Target, a TlpA family protein disulfide reductase from Flavobacterium: MKKLALLSILFLFNLVSAQNNVDYEKTNILKVGDKLPMFSYINEKGESKNISEHKGKIILINFFATWCGPCIQEMPHLETEIWNVHKNDNFILMSFGREHKLEETNAFIAKKKFTFPIYPDEARAIYKLFATQFIPRNYLIDETGTITYTSIGFKQDDFEELKKRIEELKKNKTHIS

Starting minibinder: MSIKERSLKILKENSKNLEELSFTMQLIYDEILKTEEDKEIFKEFFGQFDDFDELFELVQSVQ

Modelled complex:
Amino acid sequence: MKKLALLSILFLFNLVSAQNNVDYEKTNILKVGDKLPMFSYINEKGESKNISEHKGKIILINFFATWCGPCIQEMPHLETEIWNVHKNDNFILMSFGREHKLEETNAFIAKKKFTFPIYPDEARAIYKLFATQFIPRNYLIDETGTITYTSIGFKQDDFEELKKRIEELKKNKTHIS
Amino acid sequence: MSIKERSLKILKENSKNLEELSFTMQLIYDEILKTEEDKEIFKEFFGQFDDFDELFELVQSVQ
């Protein structure tokens, strides 16, 4: 059964071709200028949490899957160039495994040894608030809850811009409580 | 020929580069796979590779 299904899936590769005319903008639900919606998520311990507990922080939300090559290429850079730089500031990085169960994201953490928060999104319930298709995706949210930068895919120029935008948000931070 | 070898040949014939491979894999997962069983099989097979370059090299090495 599993072997026949795998062969069927891989045969479909032969029938599907890449399209050069994909309009990535049409896959966006949330855009720069929009407010971060309230949502619940499951943490690595299986506990239900709400994004509202991070209200007032700079928030970077990342969406990935363990089989997504560009996602996996990006994650060491998220660890070393963003998380390790900013984790002790008023900042959080949260990475959600689109259509991954808790045990799958926890096994991934154990294998790769990343230290930033990585959580399941088994039903795509979080991802579907942001977009309809394609990963990796990044959403940078300022301290007011406004999305200020987004990216689709992993491109070095976009990643350097993301890093610059986080630094800019930190410099513009006021003593507003 | 094994299932793995046949699978890698199909991927080689339908992928010219890493970006195209990733795009095609995402389209298959999102548009073609209809059942949770098929999605689980997909995740199990493609999740076994430690990185995407490893998968791509295996794909390109098939005769």
């Amino acid at each position: 059964m599993k072997k026949l299904a795998l062969l069927s899936i891989l045969f479909l590769f032969n029938l599907v071709s890449a399209q050069n005319n994909v309009d990535y903008e049409k896959t966006n639900i949330l855009k720069v200028g929009d407010k971060l919606p309230m949502f619940s998520y499951i943490n690595e311990k299986g506990e239900s949490k709400n994004i509202s507990e991070h209200k007032g922080k700079i928030i970077l939300i990342n969406f990935f899957a363990t089989w997504c090559g560009p996602c996996i290429q990006e994650m060491p850079h998220l660890e070393t160039e963003i998380w390790n730089v900013h984790k002790n500031d008023n900042f959080i990085l949260m990475s959600f495994g689109r259509e991954h169960k808790l045990e799958e994201t926890n096994a991934f953490i154990a294998k790769k040894k990343f230290t930033f928060p990585i959580y399941p999104d088994e039903a795509r319930a979080i991802y579907k608030l942001f977009a309809t298709q394609f990963i990796p995706r990044n959403y940078l949210i300022d301290e007011t809850g406004t999305i200020t930068y987004t990216s689709i895919g992993f491109k070095q120029d976009d990643f350097e811009e993301l890093k610059k935008r986080i630094e800019e948000l930190k410099k513009n931070k006021t003593h507003i409580s | 020929m094994s299932i793995k070898e046949r699978s890698l040949k199909i991927l080689k014939e339908n992928s010219k580069n890493l970006e195209e491979l990733s795009f095609t894999m995402q389209l298959i997962y999102d548009e073609i796979l209809k059942t949770e069983e098929d999605k689980e099989i997909f995740k199990e097979f493609f999740g076994q590779f430690d990185d995407f370059d490893e998968l791509f090299e295996l794909v390109q090495s098939v005769q």

All structures and binding outcomes here are computed predictions, and none comes from an assay.

## E40Q

Problem: Is E40Q, in the binder's third helix, a good or bad idea for binding?

Solution: Neither; predicted binding holds steady. E40 sits near the like-charged target E104, and Q40 hydrogen-bonds to it instead. The friendlier pairing brings no clear benefit, so the starting design remains the current lead.

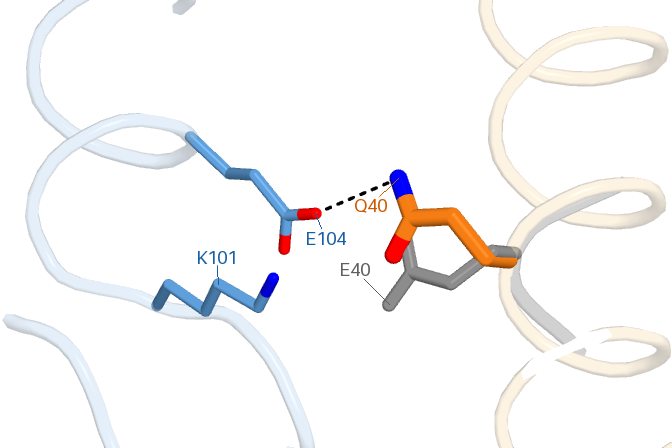
E40Q beside target K101 and E104, with the old side chain gray, the new one orange and target residues blue. Here and below, any dashes link polar atoms that lie close in one sampled model; only those that persist from model to model count as bonds in the text.

## L11F

Problem: Would you expect L11F, in helix 1, to help the binder engage the target?

Solution: No, modelled engagement seems unaffected. L11 rests against target F13, whereas F11 meets target L10. One hydrophobic contact replaces another, and the mutation is not kept.

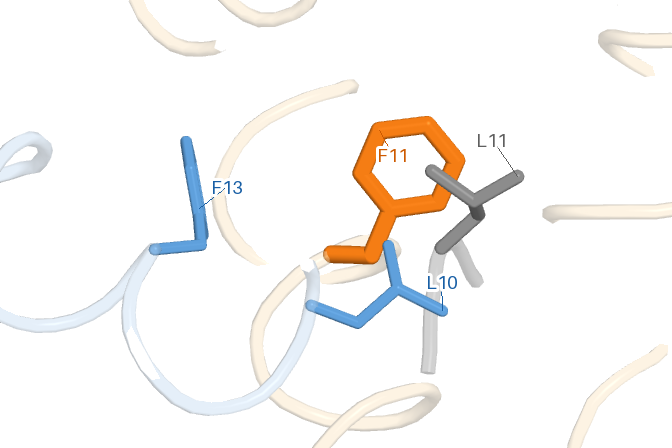
L11F with target L10 and F13.

## L11W

Problem: Might the larger L11W variant bind more poorly?

Solution: No; predicted binding is similar. W11 reaches target L10 as well as F13, but the binder shifts and its I3, S7 and I10 lose contacts. Extra bulk seems only to redistribute the packing, and L11 stays.

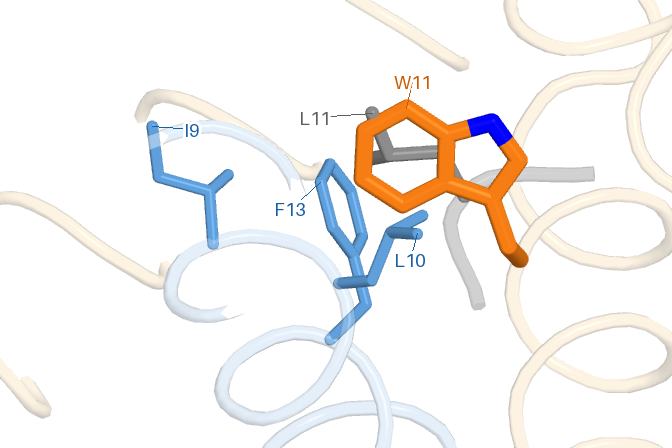
L11W with target I9, L10 and F13, the old binder overlaid on the new pose.

## E37V

Problem: Gain, loss or no change from E37V in helix 3?

Solution: A large predicted loss. Neither side chain touches the target consistently, so direct contacts do not explain it. The binder moves and helix 1 repacks; possibly valine, a poorer helix former, disturbs the binder itself.

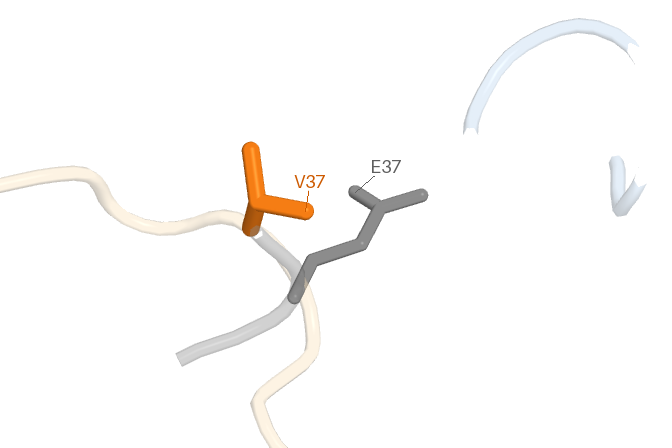
E37V, with no target residue near enough to draw.

## F45H

Problem: Does F45H, also in helix 3, enhance binding?

Solution: No, it sharply reduces predicted binding. F45 lies against target L6, while the variant has no reliable modelled placement. Histidine is probably too polar for this hydrophobic spot.

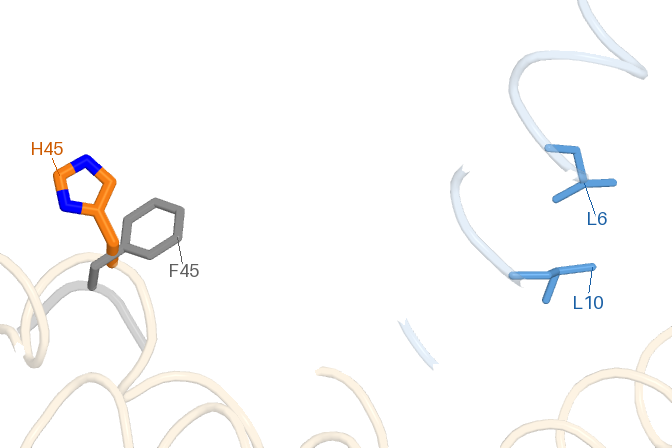
F45H with target L6 and L10.

## F46A

Problem: Would F46A, one position along, disrupt binding?

Solution: Yes, predicted binding weakens. F46 covers target L10 and F13, whereas A46 touches target W67 in a shifted complex. A methyl group likely cannot replace the ring's hydrophobic surface.

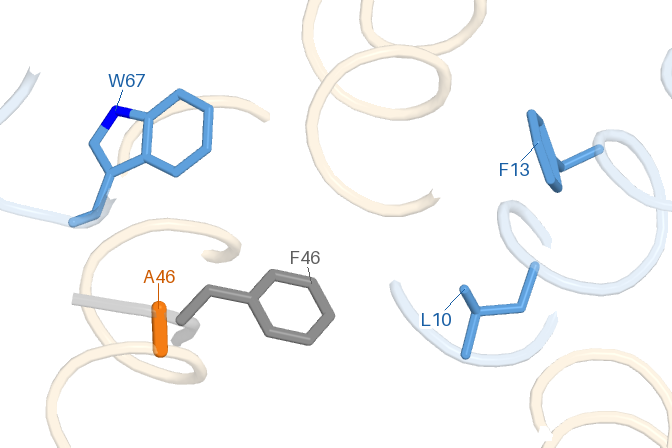
F46A with target L10, F13 and W67.

## E31D

Problem: Good idea or bad idea: E31D in helix 2?

Solution: Neither, really; computed binding barely moves. Both acids hydrogen-bond to target Q133, suggesting that either length serves. The current lead keeps E31.

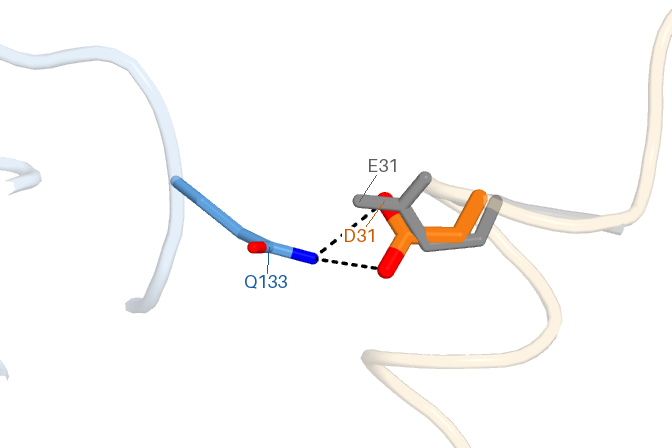
E31D with target Q133.

## F23Y

Problem: Should F23Y, in helix 2, help engagement?

Solution: No, predicted engagement is much the same. Both rings nestle against target A18, V22 and F134, so the hydroxyl appears tolerated but unrewarded. F23 stays.

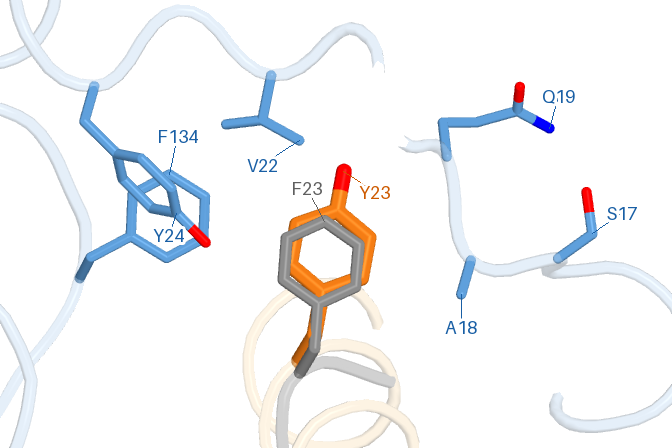
F23Y with target S17, A18, Q19, V22, Y24 and F134.

## M25K

Problem: Might M25K, in helix 2, be expected to bind more poorly?

Solution: No; it is predicted to bind better. M25 contacts target F13 and W67. K25 gives up F13, still lies along W67 and adds a hydrogen bond to its backbone. Lysine plausibly suits this site by pairing a greasy stem with a polar tip.

The binder also shifts, its D30 gaining a hydrogen bond to target Q133 while helix 1 sheds contacts. M25K becomes the current lead.

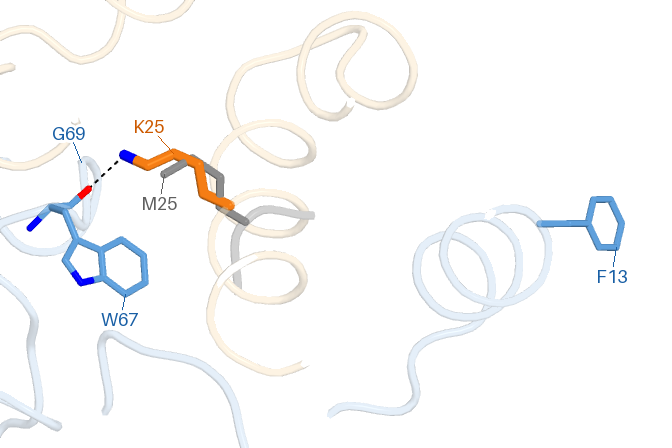
M25K with target F13, W67 and G69.

## F23I

Problem: With K25 in place, is F23I a gain, a loss or no change?

Solution: A predicted loss. F23 now sits against target Q19, V22, Y24 and F134, but I23 only grazes the last three, and the binder moves. Since tyrosine is tolerated in the starting design, this site seems to want a broad aromatic ring.

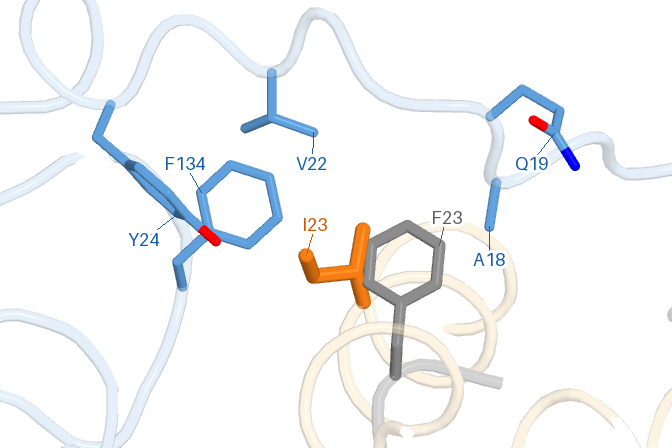
F23I with target A18, Q19, V22, Y24 and F134.

## L27E

Problem: Does L27E, a helical turn further on, enhance binding?

Solution: No, predicted binding falls steeply. L27 leans on target F134, and with glutamate no dependable complex emerges. Burying a charge against this nonpolar surface is the likely cost.

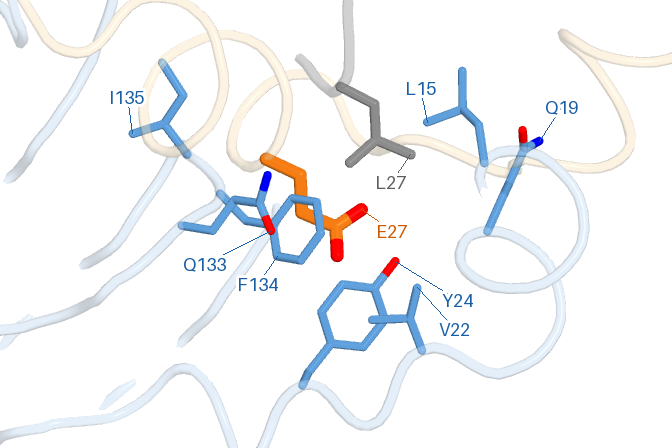
L27E overlaid on the earlier design's pose, with target L15, Q19, V22, Y24 and Q133 to I135.

## E20Q

Problem: Would E20Q, in helix 2, disrupt binding?

Solution: Yes, severely in the prediction. E20 merely brushes target Q19, and Q20 brushes target N20 and Y24, which explains little. The binder does reposition, however, and its K43 loses contact with target H100 and the E99 backbone, so the damage may be indirect.

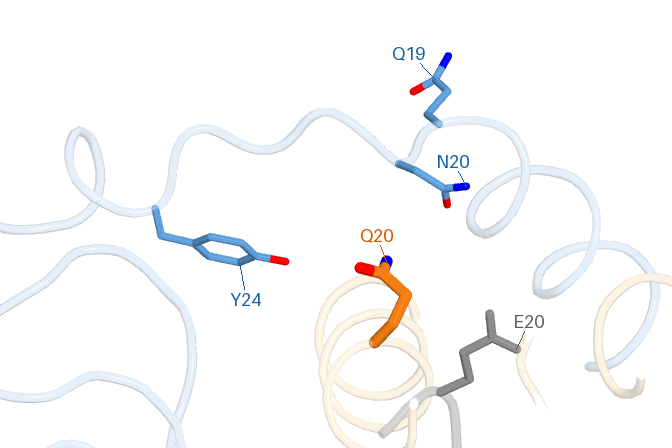
E20Q with target Q19, N20 and Y24.

## S22D

Problem: Is S22D, in helix 2, a good or bad idea?

Solution: A good idea; predicted affinity rises. Serine and aspartate both sit against target P70, so the contacts leave the gain unexplained. Aspartate can stabilize the start of a helix, which is one possibility. M25K/S22D becomes the current lead.

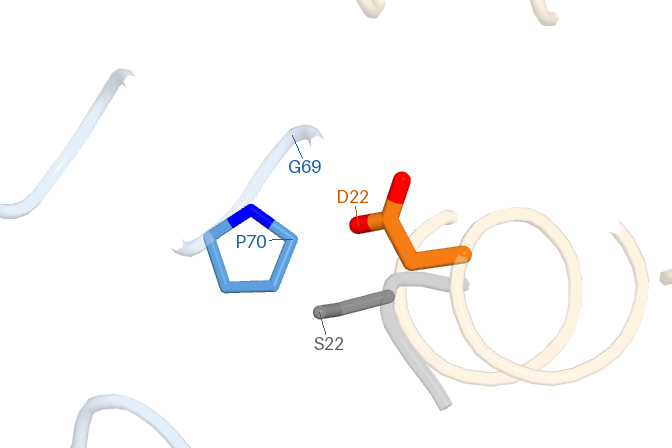
S22D with target G69 and P70.

## K43S

Problem: Would you expect K43S, in helix 3, to help engagement?

Solution: No, it is predicted to hinder engagement greatly. K43 lies against target W67 and H100, hydrogen-bonds to the E99 backbone and forms a salt bridge with E104. S43 hardly reaches W67, the complex shifts, and binder D50 loses its salt bridge to target K111. Length and charge probably both matter.

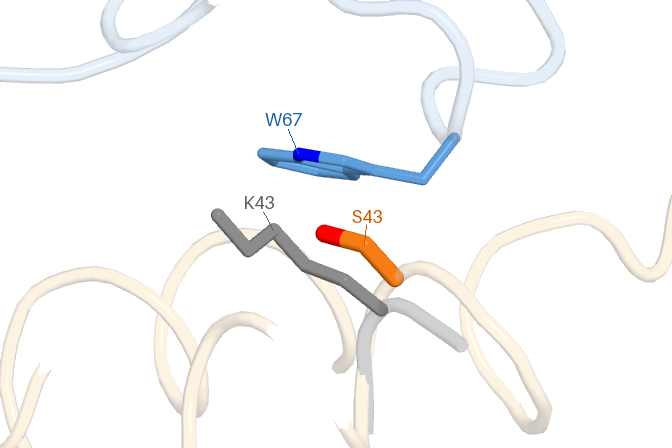
K43S with target W67, the old binder overlaid on the new pose.

## E40Q with M25K/S22D

Problem: Might E40Q bind more poorly in this newer background?

Solution: No; binding is expected to be similar. Here E40 forms a salt bridge with target K101 while still near target E104. Q40 trades both for a hydrogen bond to E104, perhaps removing an attraction and a repulsion that cancel. E40 stays.

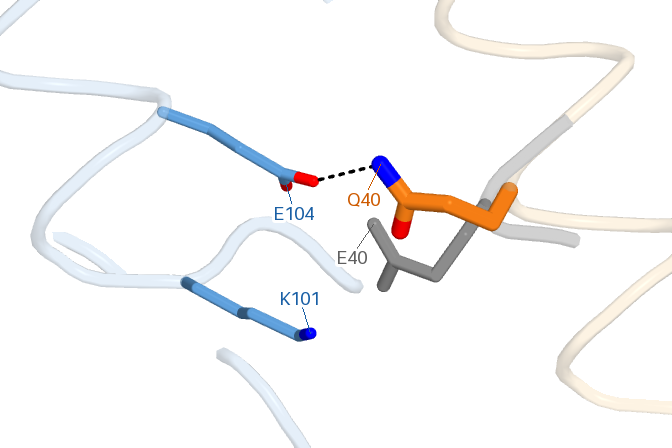
E40Q with target K101 and E104.

## Y29F

Problem: Gain, loss or no change from Y29F in helix 2?

Solution: No predicted change to speak of. F29 preserves the packing against target W67 and E99 but drops the hydrogen bond to E99. The hydroxyl thus looks dispensable, though the current lead retains it.

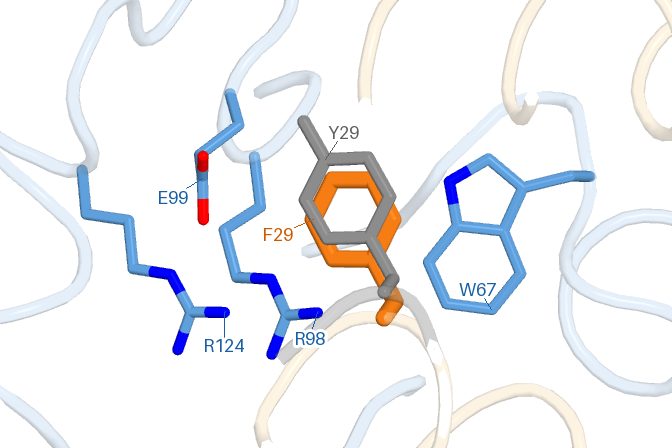
Y29F with target W67, R98, E99 and R124.

## E44D

Problem: Does E44D, in helix 3, enhance binding?

Solution: No, computed binding is essentially unaltered. Neither acid makes a lasting target contact, and the charge is conserved. The mutation is not carried forward.

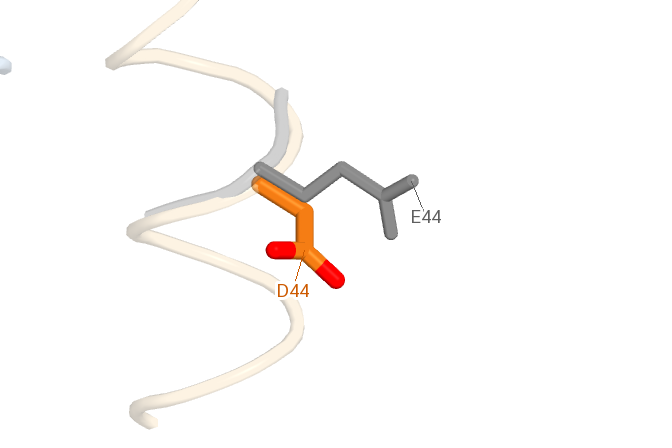
E44D, with no target residue near enough to draw.

## L27V

Problem: Would L27V disrupt binding?

Solution: No, predicted binding looks undisturbed. L27 now touches target L15 and F134, while V27 keeps only L15, and binder Q26 loses its packing against target I135. Set beside L27E, this suggests that staying nonpolar matters more than size. L27 stays.

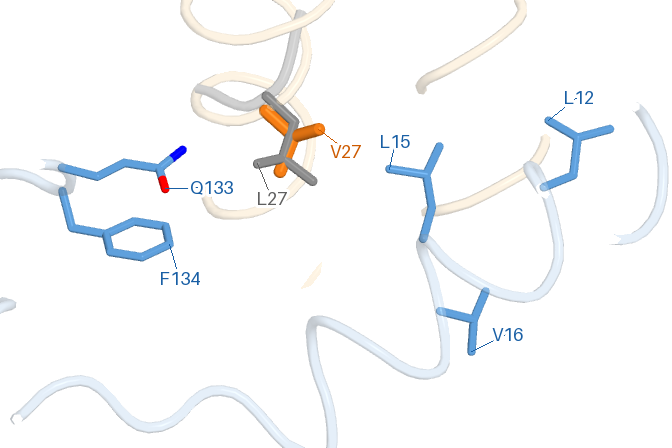
L27V with target L12, L15, V16, Q133 and F134.

## F42D

Problem: Good idea or bad idea: F42D in helix 3?

Solution: Bad idea; predicted binding drops drastically. F42 rests on target W67, and the variant cannot be placed with confidence. Aspartate likely removes hydrophobic packing while bringing a charge against the tryptophan ring.

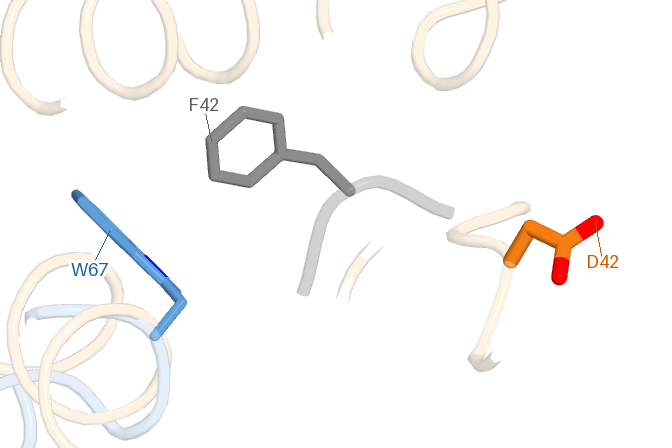
F42D overlaid on the earlier design's pose, with target W67.

## What this target wants

The best design overall is M25K/S22D, with a confidently modelled interface and far better predicted binding than the start.

Final sequence: MSIKERSLKILKENSKNLEELDFTKQLIYDEILKTEEDKEIFKEFFGQFDDFDELFELVQSVQ

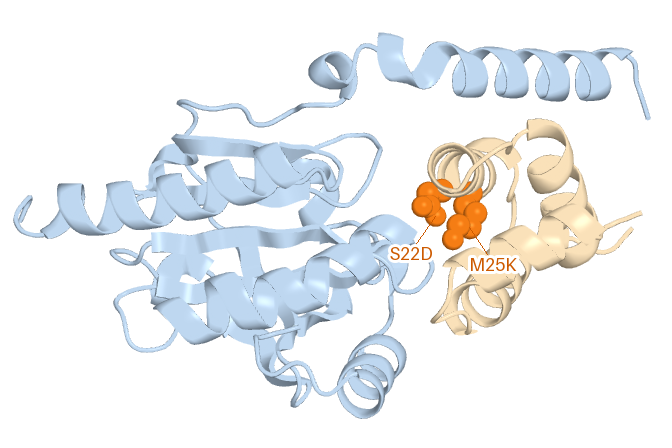
The final complex, with the target pale blue, the binder pale orange and the changed side chains as orange spheres.

The predictions favor a binder that surrounds target W67, using K25, Q26, Y29, F42 and K43. They favor lysine at 25 and 43, each combining packing with a hydrogen bond to the target backbone, along with a hydrophobic ring at 42. Aspartate is preferred to serine at 22, beside target P70.

Near target F134, the predictions favor an aromatic residue at binder position 23 and a nonpolar one at 27. Binder D30 pairs with target R98 and R124, K39 with target E99, and D50 with target K111 and K112, although no variant mutates these binder residues. Positions 11, 29, 31, 40 and 44 tolerate the substitutions tried.

The predictions argue against acids at 27 or 42, shortening K43, and removing the ring at 23. They also favor keeping F45 and F46, tested only in the starting design, and E20 and E37, whose replacement proves costly despite little or no direct contact with the target.